# Fitting a helical minibinder to the GTP-binding protein Era

How should a binder cover a surface where hydrophobic side chains lie among charges and exposed backbone groups? Burying nonpolar atoms is generally favorable, but polar groups that lose their water need new partners. This is the problem posed by a site on the GTP-binding protein Era from Rhodospirillales, whose sequence here may represent a single domain.

Target sequence: MAEPRVRTEFWVKAQLRLCDQAMLPAFVRRRGDSDAGVVIVKLDRMNGTSEVFVQARAGDGSRGWVRGSGEGPVLDAEAESYIRRQLSFDPDIWVLELEDPGELYVLDGPLIT

Starting minibinder, 75 residues: QISEDEAIKIIERLGEQREELYEKLKDSPEFEEFFNELVEELKEEYGDEDVDEALIYLFIDLFEQFIEIKKKRQQ

This is the structural model for those sequences.
Amino acid sequence: MAEPRVRTEFWVKAQLRLCDQAMLPAFVRRRGDSDAGVVIVKLDRMNGTSEVFVQARAGDGSRGWVRGSGEGPVLDAEAESYIRRQLSFDPDIWVLELEDPGELYVLDGPLIT
Amino acid sequence: QISEDEAIKIIERLGEQREELYEKLKDSPEFEEFFNELVEELKEEYGDEDVDEALIYLFIDLFEQFIEIKKKRQQ
């Protein structure tokens, strides 16, 4: 059986609460579909670069994340262009942004390569 | 609303996979406060009567994230 998932809005609110408890500034830049919207997480390194991750599923159906561009931090303008492009293809996407210069945030699942 | 006792029972149902997490939850006042506040806030908004596996997985993942973030902050 596929692993059950909470609604996306529920997951996002939980992430905001987690970040608040962990003292990581986080905010919803864009709301998507409440039930099943895909989430993009943008980690702003606060030095002109950012990292972008997109919720995905691996070939075996398990949950994970795909790096949106590059193999590490990219210029913020490049991160923003990636996000804009994704939104043009799928307007149901959520964008969650964190201010994380310390690289403290940990995704809730593995990177899918 | 989900009580602390109900939350503990949910964690216990995941038992064998998350037994170590359950023991940390019982001994971590910091996580108990986080867990109770989060569960109450989210349940109020969604009003679910049953806590299901999806919610359990969510909270276990959140606890693991929280612990890892705190460990990195202390380094």

Nothing here comes from an experiment: all structures and effects on binding are computed predictions.

The binder meets the target with two helices. Helix 3 runs along the target helix bearing F10, K13, A14 and R17. Helix 4 stretches from the target's N-terminal loop, past its L18, to its loop around Y105. Each step makes one or more substitutions in the parent, the best design so far.

## Step 1: R73K

R73K, at the end of helix 4, is predicted to be neutral. Arginine hydrogen-bonds to the backbone of target A22 and M23 and rests against target L104. Lysine loses the M23 bond but keeps the other contacts, which may be enough to make it an adequate replacement. The parent is unchanged.

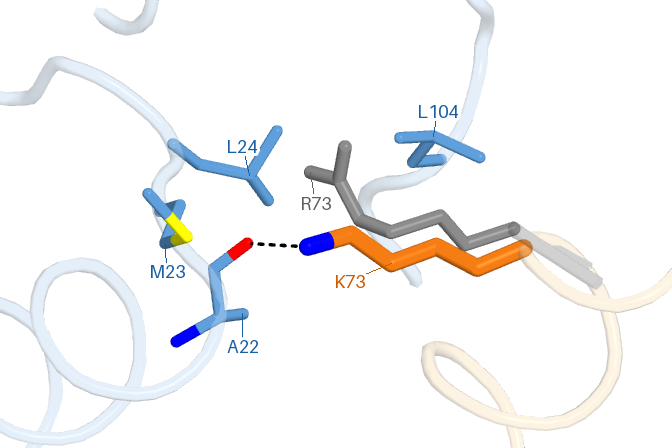
R73K beside target A22, M23, L24 and L104, with the old side chain in gray, the new one in orange and target residues in blue. These views use one predicted model apiece and draw its polar contacts as dashes; the text counts only contacts that most of the models share.

## Step 2: E37V, E41Q and E45V

With E37V, E41Q and E45V on helix 3, predicted binding is weaker. Binder E37 and E41 form salt bridges to target R17, and E45 forms one to target K13. Afterward, V37 only grazes R17, while Q41 and V45 have no lasting target contact. Removing these charge pairs all at once is a plausible cost, though it does not show that any one is essential.

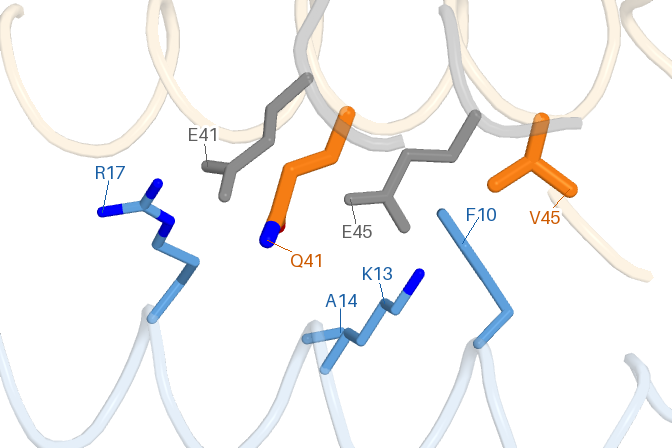
E45V and E41Q facing target F10, K13, A14 and R17.

## Step 3: E41Q, A54G and R73H

The combination of E41Q, A54G and R73H ranks lower than the parent. Q41 replaces a salt bridge to target R17 with a hydrogen bond. On helix 4, G54 loses most of alanine's packing against target P4, R5 and V6, and H73 gives up the backbone bond to target M23. Glycine may also loosen the helix, but the individual effects cannot be separated.

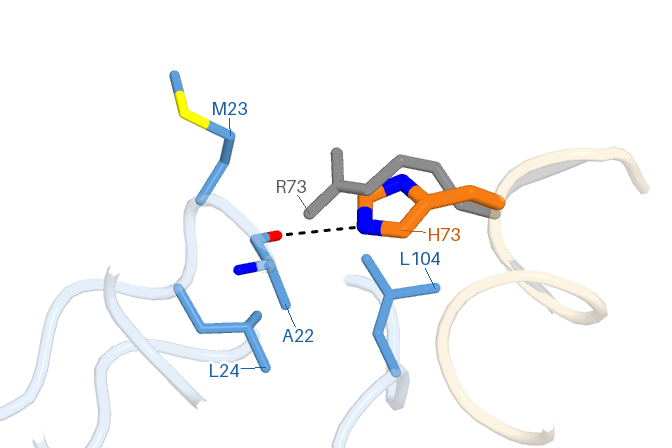
R73H near target A22, M23, L24 and L104.

## Step 4: E41Q

On its own, E41Q leaves predicted affinity about level, and the parent stays. The amide hydrogen-bonds to target R17, apparently a fair substitute for the salt bridge. The losses in steps 2 and 3 therefore probably arise from the other substitutions or from their combination with this one.

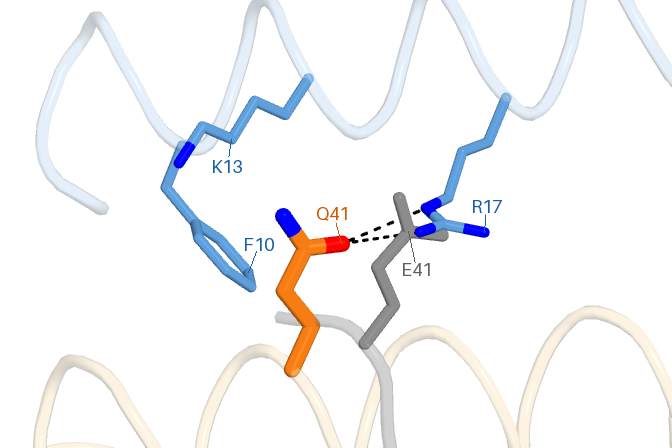
E41Q with target F10, K13 and R17.

## Step 5: L62K and I69P

L62K and I69P, both in helix 4, are together predicted to be strongly deleterious. In the parent, L62 lies against target A14 and L18, and I69 against target A22 and L104. The variant cannot be placed reliably, so its contacts are unknown. Either change could be responsible: lysine brings charge to a nonpolar patch, and proline lacks the amide hydrogen needed for helical hydrogen bonding.

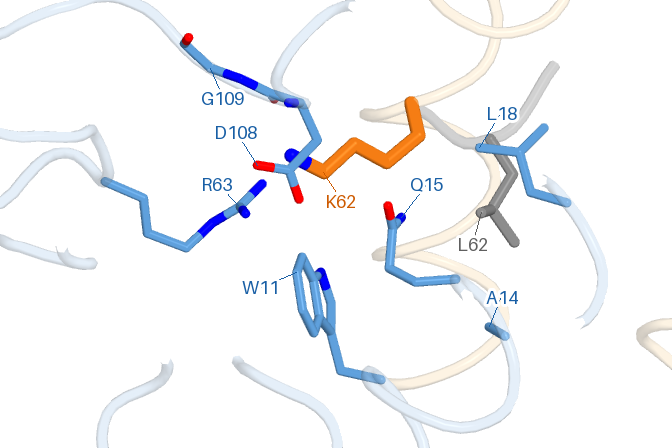
L62K overlaid on the parent's pose, among target W11, A14, Q15, L18, R63 and D108.

## Step 6: Y46E

Y46E, on helix 3, ranks about level with the parent and is not kept. Tyrosine's packing against target F10 gives way to a salt bridge with target R7. This position borders both aromatic and basic surface, and the new interaction may offset the lost one.

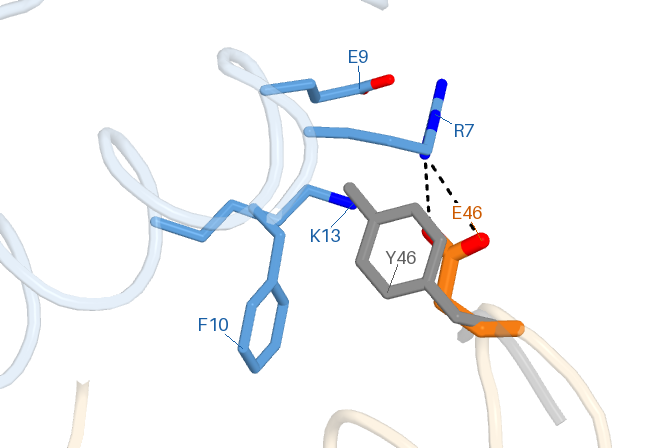
Y46E beside target R7, E9, F10 and K13.

## Step 7: L58I and Q65V

Predicted affinity falls sharply with L58I and Q65V in helix 4. The parent's L58 covers target V6, F10 and A14, while its Q65 hydrogen-bonds to target Q15, Y105 and the backbone of V106. No dependable binding geometry emerges for the variant. Valine's side chain cannot make those bonds, and isoleucine's branching near the backbone may fit poorly, so both are possible causes.

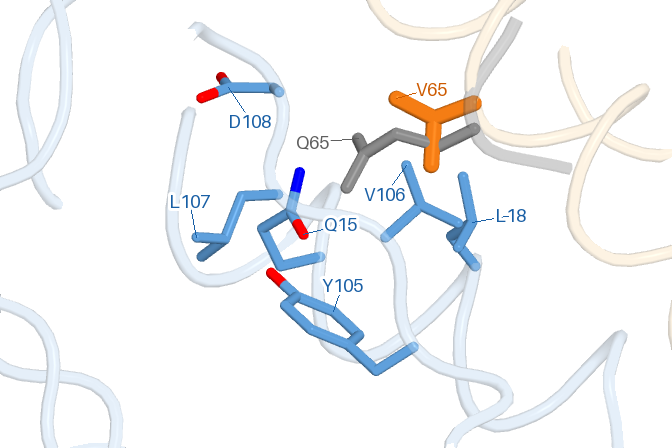
Q65V among target Q15, L18, Y105, V106, L107 and D108.

## Step 8: E45D

E45D makes little difference to predicted binding. The shorter aspartate no longer packs against target K13 but still forms the salt bridge, suggesting that glutamate's extra reach adds little at this helix 3 position. The parent is retained.

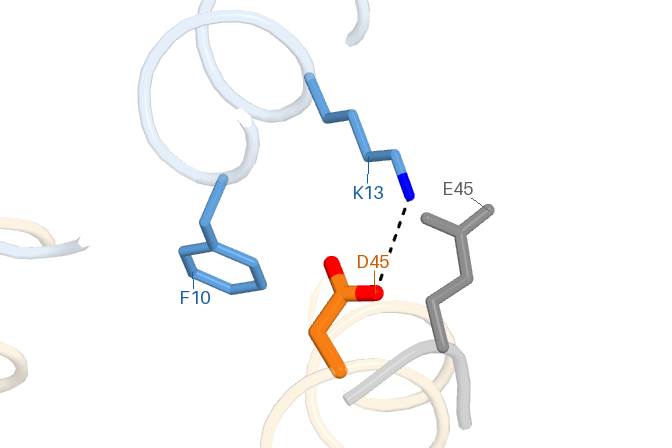
E45D next to target F10 and K13.

## Step 9: L55A

L55A, on helix 4, is computed to be neutral and is not carried forward. Leucine touches target F10, whereas alanine only brushes target V6. A hydrophobic contact can evidently appear in a structure without contributing much to predicted affinity.

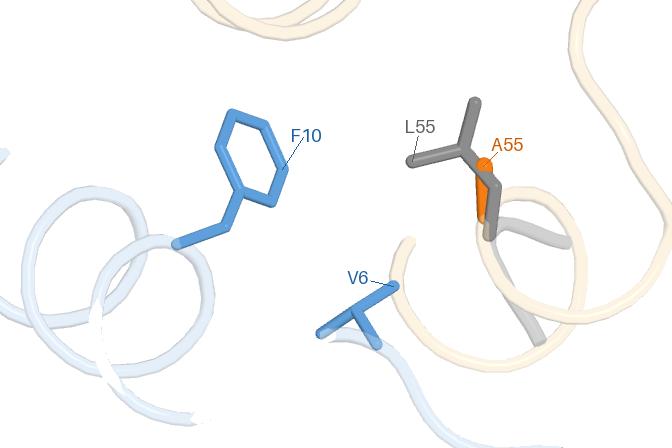
L55A near target V6 and F10.

## Step 10: E41F, E45D and L55M

Together, E41F, E45D and L55M leave the ranking essentially unchanged. F41 exchanges the salt bridge to target R17 for packing across target F10, K13, A14 and R17. D45 still pairs with K13, and both D45 and M55 touch F10. The added packing may simply balance the lost charge pair. The starting design remains the parent.

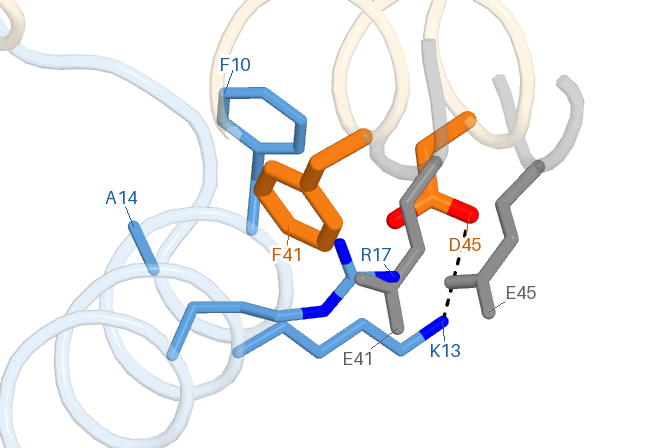
E41F and E45D along target F10, K13, A14 and R17.

## Step 11: E53R and L58N

Predicted binding is much weaker with E53R and L58N on helix 4. Originally, E53 touches target P4, and L58 sits on the nonpolar patch of target V6, F10 and A14. The variant's placement is too uncertain to assign contacts. Burying a polar amide on that patch is a likely penalty, although the charge reversal at binder position 53 may contribute.

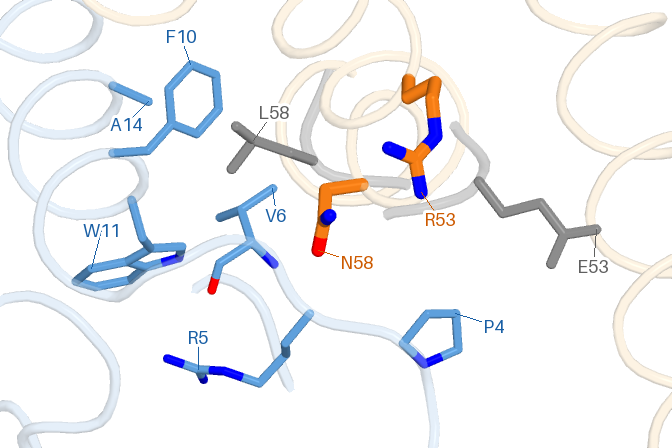
L58N and E53R with target P4, R5, V6, F10, W11 and A14.

## Step 12: Q65R

Q65R is computed to be unfavorable. Arginine preserves glutamine's hydrogen bonds to target Q15, Y105 and the V106 backbone, and even adds packing against V106, so the contacts do not explain the loss. Perhaps a longer, charged side chain is harder to accommodate between the target's helix and loop.

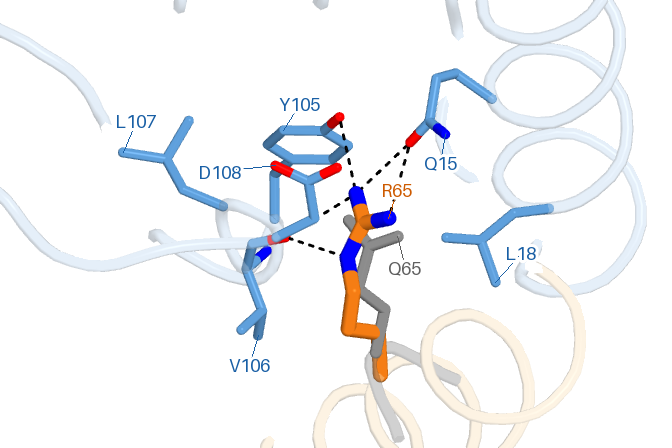
Q65R beside target Q15, L18, Y105, V106, L107 and D108.

## Step 13: L42Y and E45L

With L42Y and E45L on helix 3, predicted affinity rises, and this variant becomes the parent. Y42 keeps leucine's contact with target F10 but loses the one with target A14. L45 gives up the salt bridge to target K13 and packs against both K13 and F10. Better nonpolar coverage of the F10 ring may account for the gain, but neither substitution is tested alone.

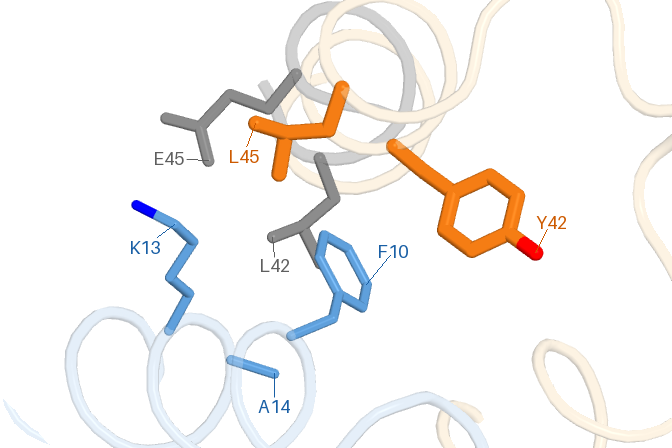
E45L and L42Y around target F10, K13 and A14.

## Step 14: F34L

F34L, on helix 3, is predicted to be beneficial and is carried forward. Leucine contacts target R17 and L18, just as phenylalanine does in the parent. The differences lie elsewhere: binder E30 gains a backbone hydrogen bond to target Q21, binder L58 reaches target W11, and binder I69 shifts from target A22 to L18. The smaller side chain may let both helices settle into a better fit.

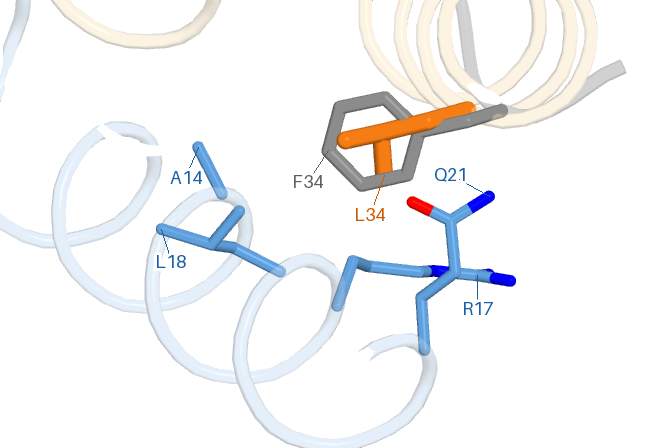
F34L facing target A14, R17, L18 and Q21.

## Step 15: L62F and E68F

The helix 4 pair L62F and E68F ranks far lower than the parent. Each ring keeps its predecessor's partners: target A14 and L18 for F62, and target V106 for F68. Contacts elsewhere rearrange, with losses that include binder E30 to target Q21 and binder Q65 to target L107. Crowding at position 62 is a reasonable guess, but the contacts hardly explain so large a drop, and E68F may share the blame.

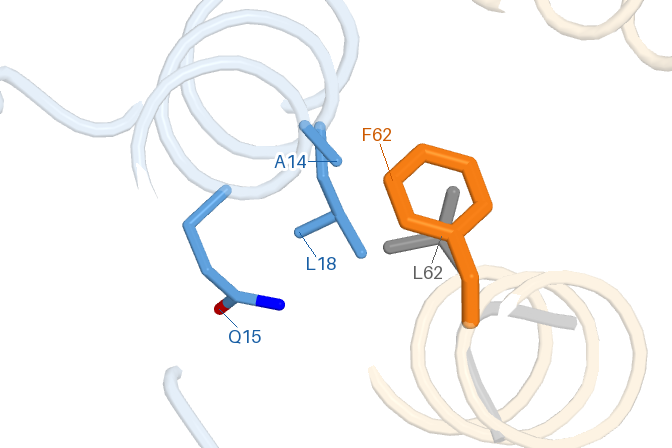
L62F beside target A14, Q15 and L18.

## Step 16: E30S

Predicted affinity falls with E30S, early in helix 3. Both residues make the same backbone hydrogen bond to target Q21, leaving no explanation in the direct contacts. Glutamate might help through helix stability or longer-range electrostatics.

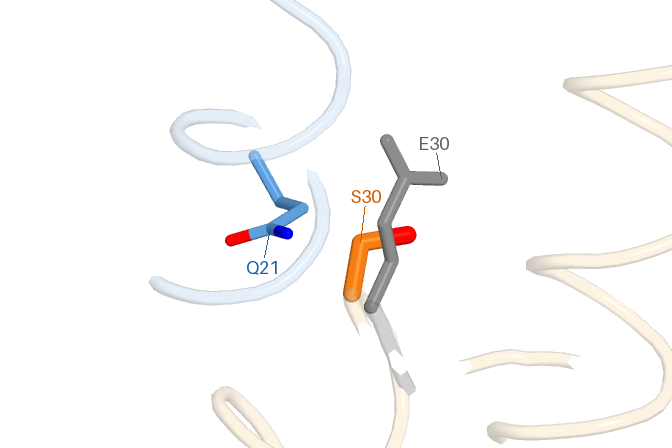
E30S next to target Q21.

## Step 17: E37A, A54D and L62V

Predicted binding is stronger with E37A, A54D and L62V, and all three enter the parent. A37 packs against target R17 in place of a salt bridge. D54 keeps only target R5 among alanine's partners, and V62 keeps target L18 while losing A14. Meanwhile, binder E33 and L34 gain contacts with target Q21, and binder E41 with target F10.

Smaller side chains at 37 and 62 may allow a better seating, and aspartate may suit the positive charge of R5, although no salt bridge appears there. The credit belongs to the combination.

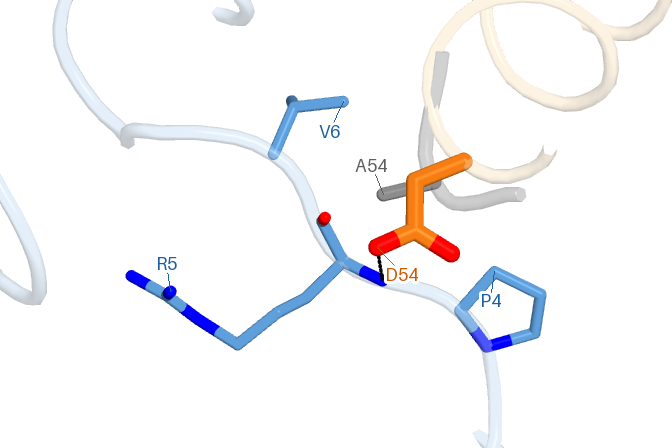
A54D beside target P4, R5 and V6.

## Step 18: L38F and E40P

L38F with E40P is computed to be highly unfavorable. F38 extends leucine's contact with target A14 to target F10 and R17. P40 loses the salt bridge that E40 makes to R17 in this parent, and binder E33, L34 and A37 each lose a contact too. The pattern suggests a disturbed helix 3, whether from the proline, the bulkier ring or both.

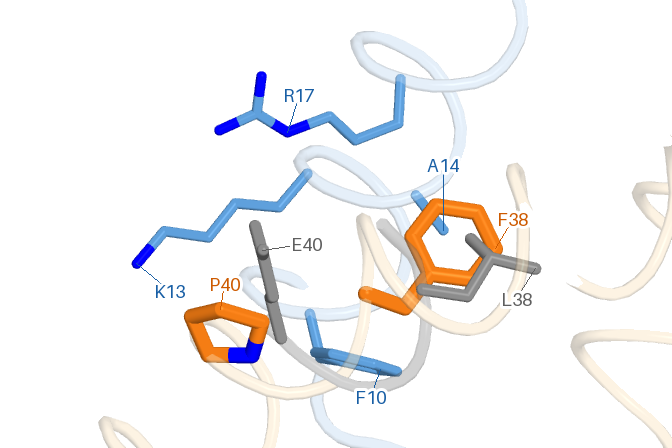
L38F and E40P along target F10, K13, A14 and R17.

## Step 19: L38P, F59M and R73K

The variant carrying L38P, F59M and R73K ranks lower, so the parent stands. P38 touches target R17 instead of A14, M59 on helix 4 largely loses phenylalanine's contact with target F10, and K73 drops the bond to target M23. Binder E30 and E33 also lose their hydrogen bonds to target Q21. Since R73K is neutral in the starting design, the proline and the reduced F10 packing are the likelier causes.

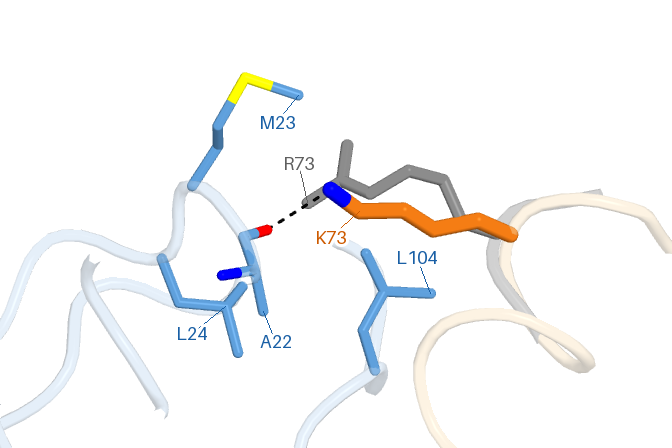
R73K with target A22, M23, L24 and L104.

## The resulting design

The best design is the parent from step 17, which carries F34L, E37A, L42Y, E45L, A54D and L62V. It ranks far higher than the starting design, and its interface is predicted with confidence.

Final sequence: QISEDEAIKIIERLGEQREELYEKLKDSPEFEELFNALVEEYKELYGDEDVDEDLIYLFIDVFEQFIEIKKKRQQ

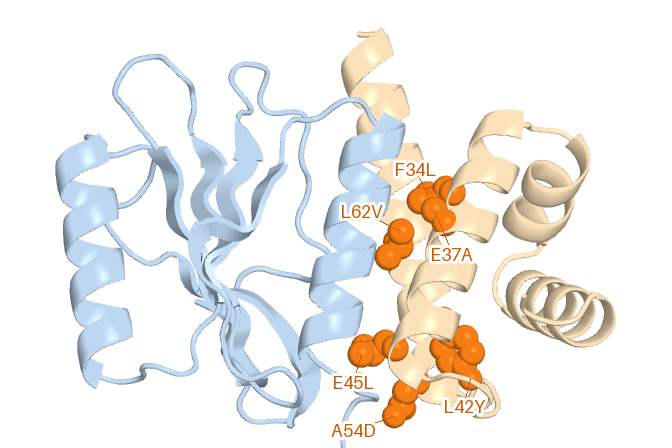
The whole final complex, with the target in pale blue, the binder in pale orange and side chains that differ from the start as orange spheres.

## What this target wants from a binder

The predictions favor close nonpolar coverage of the target helix. Binder Y42, L45, L58 and F59 gather around target F10, while binder L34, V62 and F66 cover target L18, and binder L38 meets target A14. Aromatic and aliphatic side chains both appear around F10, whereas modest aliphatic ones seem preferable at binder positions 34, 38 and 62. Of those three, only position 34 is tested in isolation.

At the target loop around Y105, the predictions favor glutamine at binder position 65, where a neutral amide links the target's helix and loop. Binder I69 packs nearby, and K72 and R73 hydrogen-bond to target backbone, with lysine also acceptable at 73. Glutamate is preferred to serine at binder position 30, for unclear reasons. Binder positions 41, 46 and 55 are tolerant in the starting design, and individual salt bridges to target K13 and R17 can be traded for packing.

The changes to avoid, judged mostly from combined substitutions, are prolines within the contacting helices, polar or charged side chains at binder positions 58 and 62, large rings at 38 and 62, and removal of the acidic side chains at 37, 41 and 45 all at once. Across these steps, the predictions favor side chains that fit the local shape and polarity, and extra contacts alone do not ensure stronger predicted binding.